A binder for this site on an exosome protein from Thermoproteus faces a mixed chemical surface. Strands present aliphatic and aromatic side chains among acidic and basic ones, while the adjoining loops expose tyrosine rings, aspartates and backbone groups. The problem is to cover the nonpolar patches while finding partners for the polar groups that lose their water.

Target sequence: MQEPCSVRSIKAVAYCHSTEDCDKVAKALRNVLPGEVHVEKVTGYYGNVITMMYAEAVGCYATTIFANILKSIDNLDFQILLNNINIYKNKLFIRFNKQKALHGVLRLDSGDDVIHVEVRVPRAAANSLIETLVRLRGSGRGSQEKLEGGGGPRR

The starting design is a 79-residue minibinder with three helices: GGPFEGVDFKKLSKEEKKEVKKIAKMFLVDMIVVMGSDAKVQEFFMMLQSDDMDDEDMEEALKLINKKYEPLLKALAKQ

All structures and binding effects described here are computed, and none is measured by experiment. Each variant is built on, and compared with, the best design so far, called the reference.

## Variant 1: L48I+E60D

Binder Leu48 lies in helix 2 and Glu60 in helix 3, and neither keeps a steady contact with the target. L48I+E60D is predicted to render the binder more potent at binding the target.

Ile48 also lacks a steady partner, but Asp60 hydrogen-bonds to target Tyr88, and binder Glu43 gains a hydrogen bond to target Asn86. The shorter acid may position its carboxylate better, although the two changes are not tested apart. Both are carried forward.

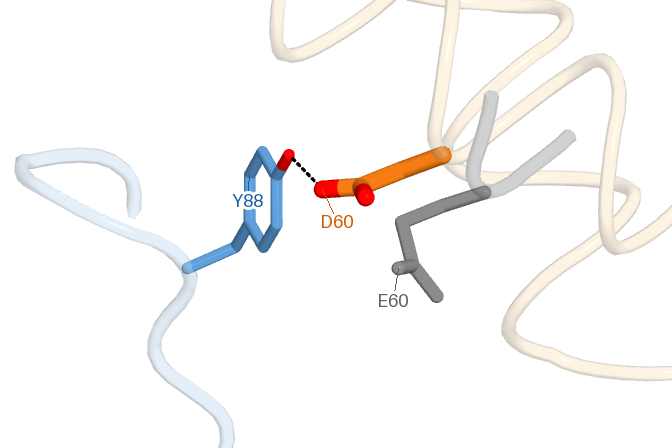
E60D beside target Tyr88, with the old side chain in gray, the new one in orange and the target in blue. These views use one predicted model apiece and draw its polar contacts as dashes; the description keeps to bonds found in a majority of the models.

## Variant 2: Q42N

Gln42, in binder helix 2, rests against target His116 and hydrogen-bonds to it. With Q42N, the binder is expected to bind more tightly.

Asn42 keeps both interactions and adds a side-chain hydrogen bond to target Tyr15. An amide held one methylene closer to the helix seems better placed to serve both target residues. Asn42 joins the reference.

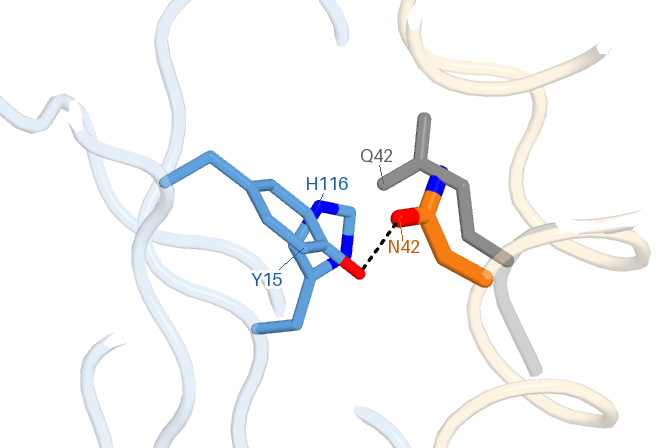
Q42N with target Tyr15 and His116.

## Variant 3: D54I

Asp54, in the loop between binder helices 2 and 3, forms a salt bridge with target Lys89. In silico, the affinity of the D54I variant declines relative to the reference.

Ile54 only grazes the lysine. Loss of the charge pair is the likely cost, and new contacts from binder Ser37 to target Tyr15 and Asp112 do not offset it. Asp54 stays.

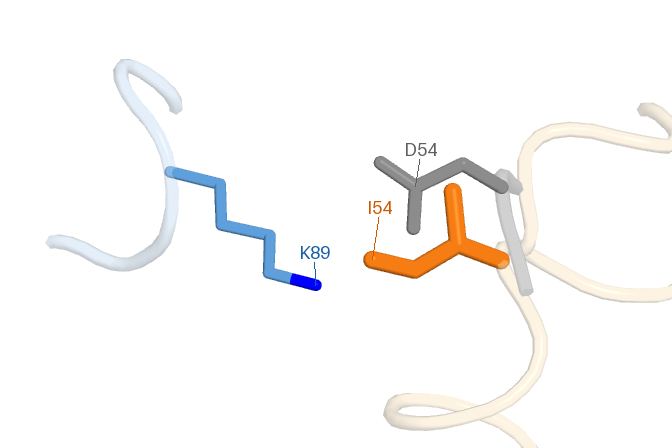
D54I with target Lys89.

## Variant 4: Q49E+D54H

Gln49, in binder helix 2, hydrogen-bonds to target Glu40 and lies against Met52, while binder Asp54 pairs with target Lys89. Provided Q49E+D54H is present, the binder's hold on the target is predicted to loosen.

Glu49 still touches Met52 but brings a negative charge close to Glu40, and His54 has no lasting target contact. Repulsion, the missing salt bridge or both could be responsible. Neither change is kept.

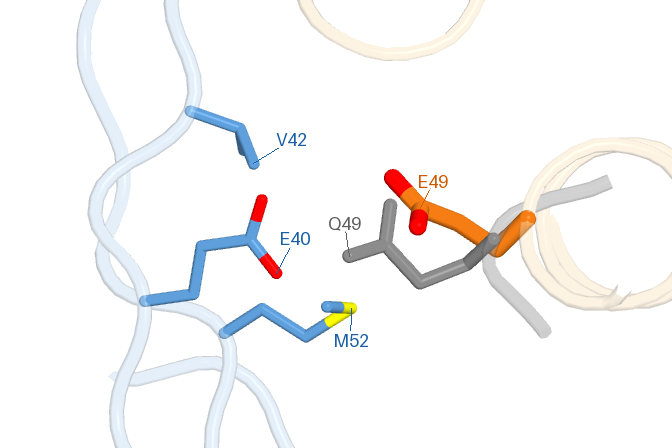
Q49E with target Glu40, Val42 and Met52.

## Variant 5: M46P

Met46 extends from binder helix 2 across target Lys11, Val13, His116 and Glu118. When introduced into this binder, M46P severely impairs modelled binding.

Pro46 reaches only Val13, and binder Asn42 loses its hydrogen bonds to target Tyr15 and His116. Proline lacks the backbone NH that a helix uses, so it probably distorts this segment as well as removing a long nonpolar side chain. Met46 is retained.

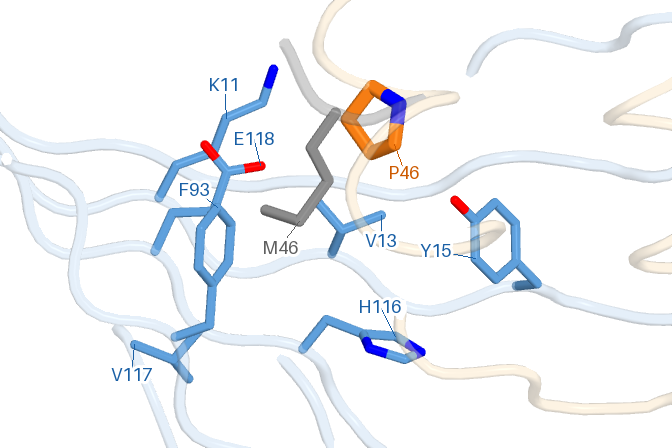
M46P amid target residues including Lys11, Val13, His116 and Glu118.

## Variant 6: Q49E

Here Q49E is made alone, replacing the binder amide that bonds to target Glu40 and touches Met52. Predicted binding after this change is reduced.

The contact with Met52 survives, but the hydrogen bond gives way to two neighbouring carboxylates. Because glutamate and glutamine are nearly the same shape, charge and the loss of a donor are the likely causes. The reference stands.

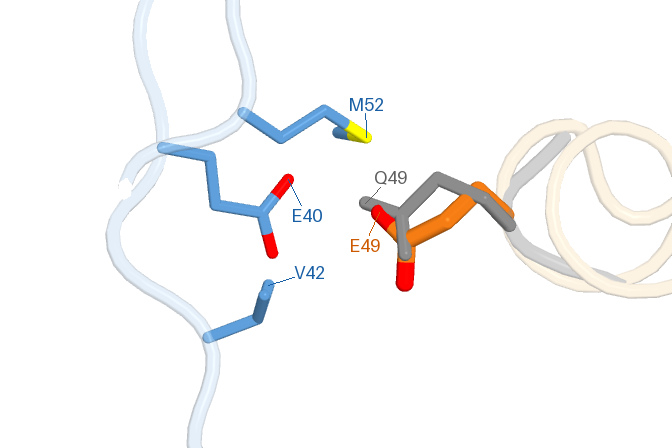
The single change Q49E, shown with target Glu40, Val42 and Met52.

## Variant 7: N42H+Q49H

In binder helix 2, Asn42 bonds to target Tyr15 and His116, and Gln49 meets target Glu40 and Met52. By computation, N42H+Q49H renders the binder more potent at binding the target.

His42 keeps the hydrogen bond to Tyr15 and lays its ring against target Val13, Tyr15 and His116. His49 bonds to Glu40 but leaves Met52. Binder Ser37 also gains contact with Tyr15 and hydrogen bonds to the backbone of target Asp112. Imidazole plausibly adds packing at position 42 while preserving a polar partner at both sites, though neither change can be credited alone. Both enter the reference.

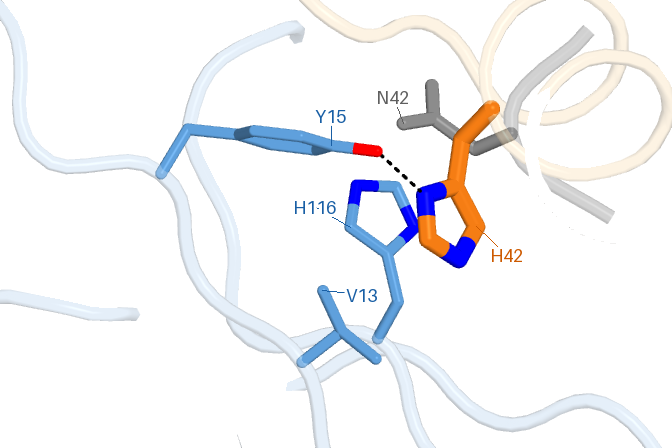
N42H with target Val13, Tyr15 and His116.

## Variant 8: M35Q+Q79M

Met35, in binder helix 1, only brushes target Asp112, as the binder's terminal Gln79 does target Asn48. With M35Q+Q79M, the binder is expected to bind about as tightly as before.

The new side chains are equally peripheral, which may explain why exchanging polar and nonpolar character matters little. The pair is not adopted.

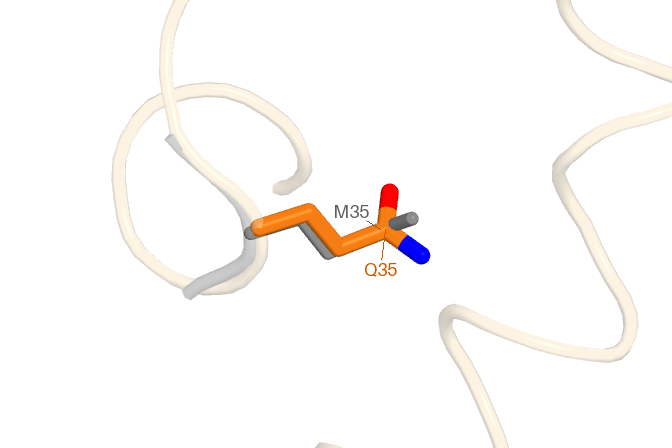
M35Q, with no target residue near enough to be drawn.

## Variant 9: I32F+L73R

Ile32, in binder helix 1, sits against target Tyr15, while Leu73 in helix 3 scarcely reaches target Tyr46. In silico, the affinity of the I32F+L73R variant falls far below that of the reference.

Phe32 still meets Tyr15, Arg73 has no stable target partner, and binder Ser37 loses contacts with target Tyr15 and Asp112. The larger ring may displace the Ser37 loop, but a contribution from the arginine cannot be excluded. Both changes are dropped.

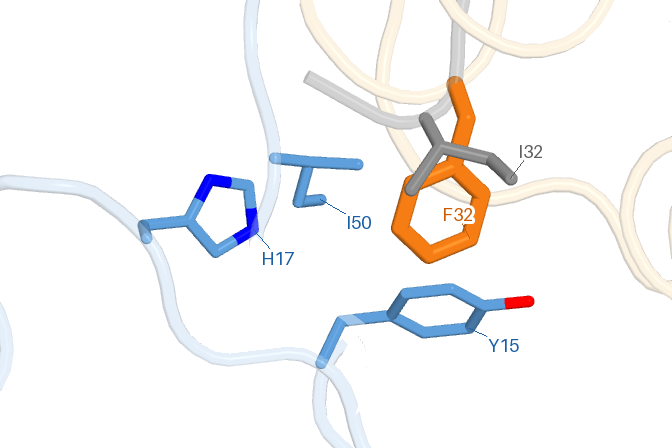
I32F with target Tyr15, His17 and Ile50.

## Variant 10: F27L

Phe27, in binder helix 1, leans on Tyr45 and Tyr46 of a target loop. With F27L present, the binder's predicted hold stays about the same.

Leu27 touches both tyrosines, suggesting that nonpolar bulk suffices here without an aromatic ring. The reference keeps Phe27.

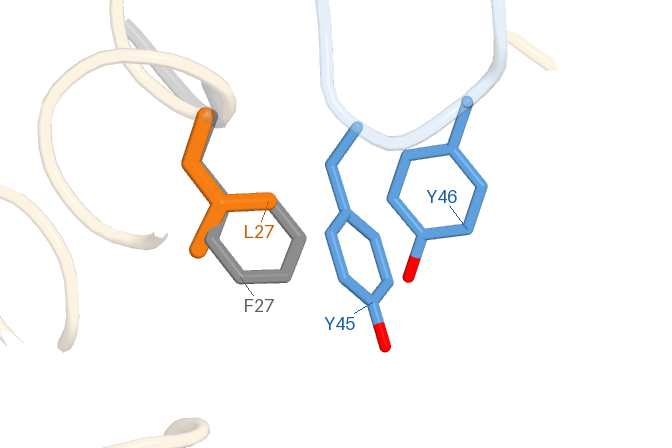
F27L with target Tyr45 and Tyr46.

## Variant 11: H42L+D54Y

Binder His42 contacts target Val13, Tyr15 and His116, and binder Asp54 pairs with target Lys89. When introduced together, H42L+D54Y greatly impairs predicted binding.

Leu42 loses Val13 and the hydrogen bond to Tyr15, while binder Ser37 loses hydrogen bonds to target Asp112 and His116. Tyr54 trades the salt bridge for packing against target Tyr88 and Lys89, and its backbone bonds to Tyr88. The added contacts apparently cannot repay the polar losses, though each change's share is unknown. Neither is kept.

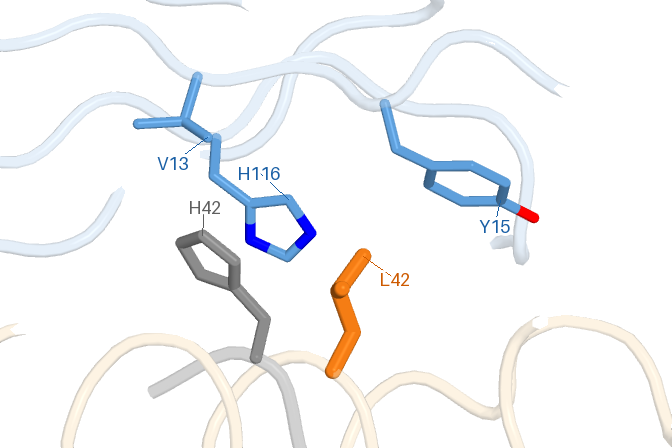
H42L with target Val13, Tyr15 and His116.

## Variant 12: M26A

Met26, in binder helix 1, lies against target Gly44 and Tyr45 and shares a main-chain hydrogen bond with the latter. Computed binding after M26A is essentially unchanged.

Ala26 preserves all these contacts, so they probably depend on the backbone and the first side-chain carbon. Met26 remains in the reference.

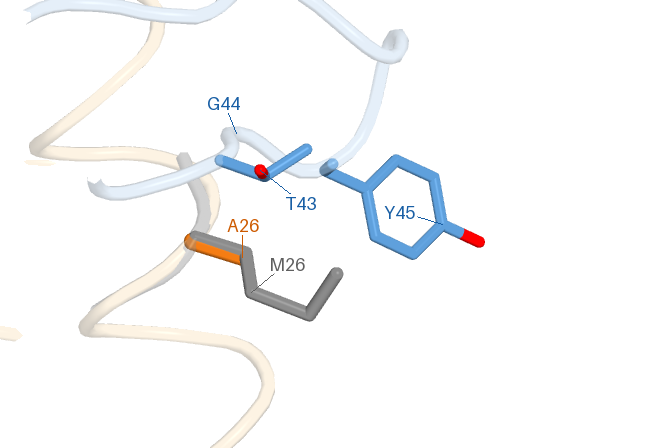
M26A with target Thr43, Gly44 and Tyr45.

## Variant 13: D30F+H42A

Asp30, in binder helix 1, fits against target Gly44, Tyr45 and Tyr46, hydrogen-bonding to the backbone of both tyrosines and to target Asn48. Binder His42 spans target Val13, Tyr15 and His116. D30F+H42A is predicted to render the binder far less potent at binding the target.

Phe30 touches only Tyr46 and Ala42 only His116, with no hydrogen bonds from either. Dismantling two polar anchors at once probably accounts for the large decline. The variant is set aside.

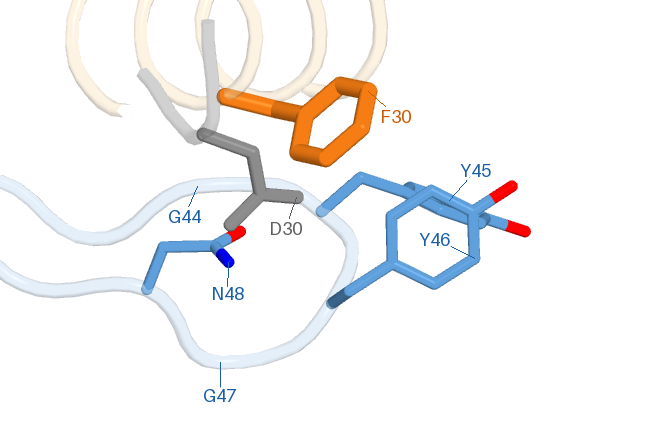
D30F beside the target segment from Gly44 to Asn48.

## Variant 14: V29N+G36V

Val29, in binder helix 1, covers target Val42, Thr43 and Gly44, while Gly36 in the following binder loop lightly touches target Asp112. With V29N+G36V, the binder is expected to bind much less tightly.

Asn29 leaves Gly44 and bonds to the backbone of Thr43. Val36 presses on Asp112, but binder Ser37 loses its hydrogen bonds to that residue and its contact with target Tyr15. Valine may forbid a loop shape that glycine allows, or the amide at position 29 may be costly to bury. Neither change is retained.

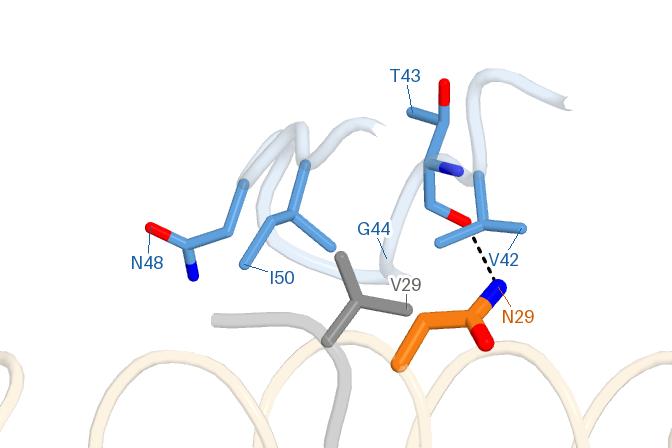
V29N with target Val42, Thr43, Gly44, Asn48 and Ile50.

## Variant 15: D30V+D38N

Binder Asp30 hydrogen-bonds to target Tyr45, Tyr46 and Asn48, whereas Asp38, in a binder loop, lies near the like charge of target Asp112. In silico, the affinity of the D30V+D38N variant declines relative to the reference.

Val30 maintains the packing without the hydrogen bonds, and binder Tyr69 loses its bond to target Tyr46. Asn38 removes the charge conflict but makes only glancing contacts. Any relief there seems outweighed by the losses around position 30. Both aspartates stay.

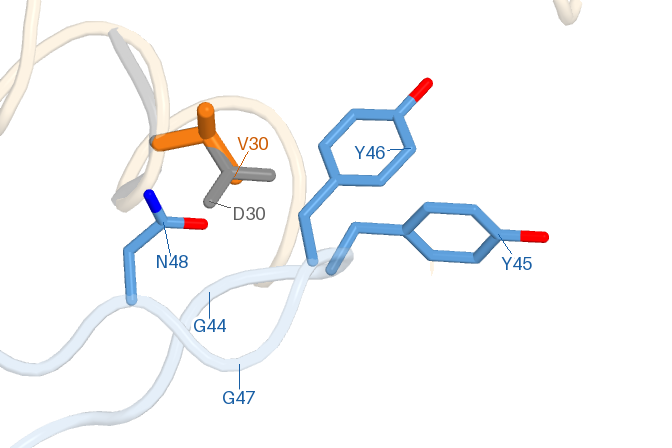
D30V with target Gly44, Tyr45, Tyr46, Gly47 and Asn48.

## Variant 16: H42F

Binder His42 rests on target Val13, Tyr15 and His116 and hydrogen-bonds to the tyrosine. Provided H42F is present, the binder's modelled hold loosens sharply.

Phe42 retains Val13 and His116 but loses Tyr15, and binder Ser37 gives up contacts with target Tyr15, Asp112 and His116. This single change suggests that a ring alone is insufficient, and that histidine's polar nitrogens or smaller size suit the site. His42 is kept.

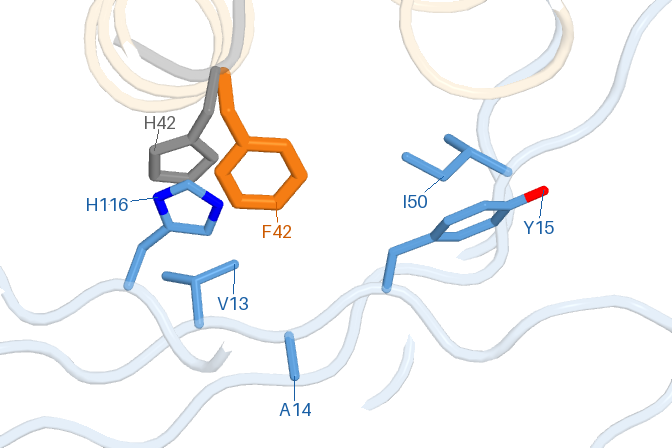
H42F with target Val13, Ala14, Tyr15, Ile50 and His116.

## Variant 17: E43Q

Glu43, in binder helix 2, hydrogen-bonds to target Asn86 and lies against Phe93. When introduced into this binder, E43Q has no appreciable effect on predicted binding.

Gln43 keeps the Phe93 contact without the hydrogen bond, which therefore appears to contribute little. The reference retains Glu43.

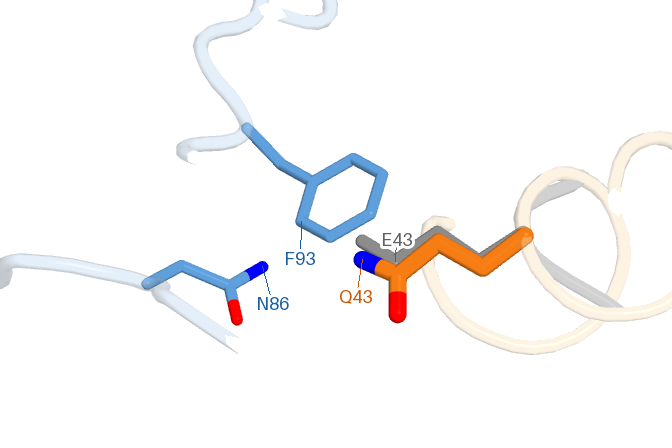
E43Q with target Asn86 and Phe93.

## What the target asks of a binder

The best design is variant 7, which carries Q42H+L48I+Q49H+E60D relative to the start. It is predicted to bind far better than the starting design, and its interface is modelled with confidence.

Final sequence: GGPFEGVDFKKLSKEEKKEVKKIAKMFLVDMIVVMGSDAKVHEFFMMIHSDDMDDEDMEDALKLINKKYEPLLKALAKQ

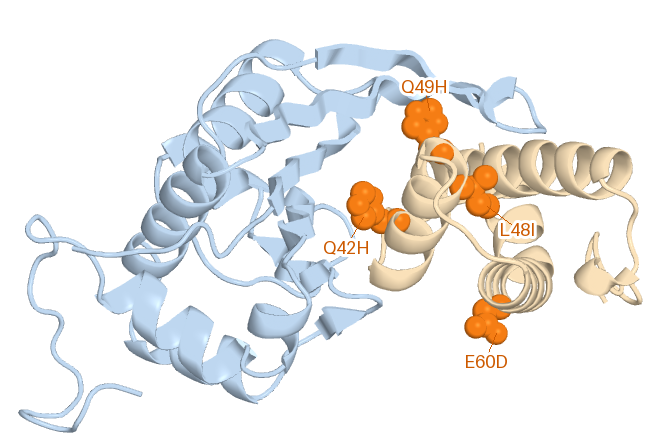
The final complex, with the target in pale blue, the binder in pale orange and side chains that differ from the start as orange spheres.

The predictions favor nonpolar packing organized around well-matched polar groups. On binder helix 1, they favor aspartate at position 30, bonding to the backbone of target Tyr45 and Tyr46, with aliphatic residues at 29 and 32. On helix 2, they favor a compact side chain at 42 that hydrogen-bonds to target Tyr15, methionine at 46 over target Val13, and a hydrogen-bond donor at 49 facing target Glu40. In the binder loops, they favor an acid at 54 for target Lys89, and Gly36 and Ser37 seated beside target Asp112. Binder positions 26, 27, 35, 43 and 79 tolerate the substitutions tried.

The predictions disfavor proline within helix 2, an acid opposite target Glu40, and nonpolar replacements at binder positions 42 and 54. On the less direct evidence of paired changes, they also argue against removing the carboxylate at position 30 or adding bulk near the binder's Ser37 loop.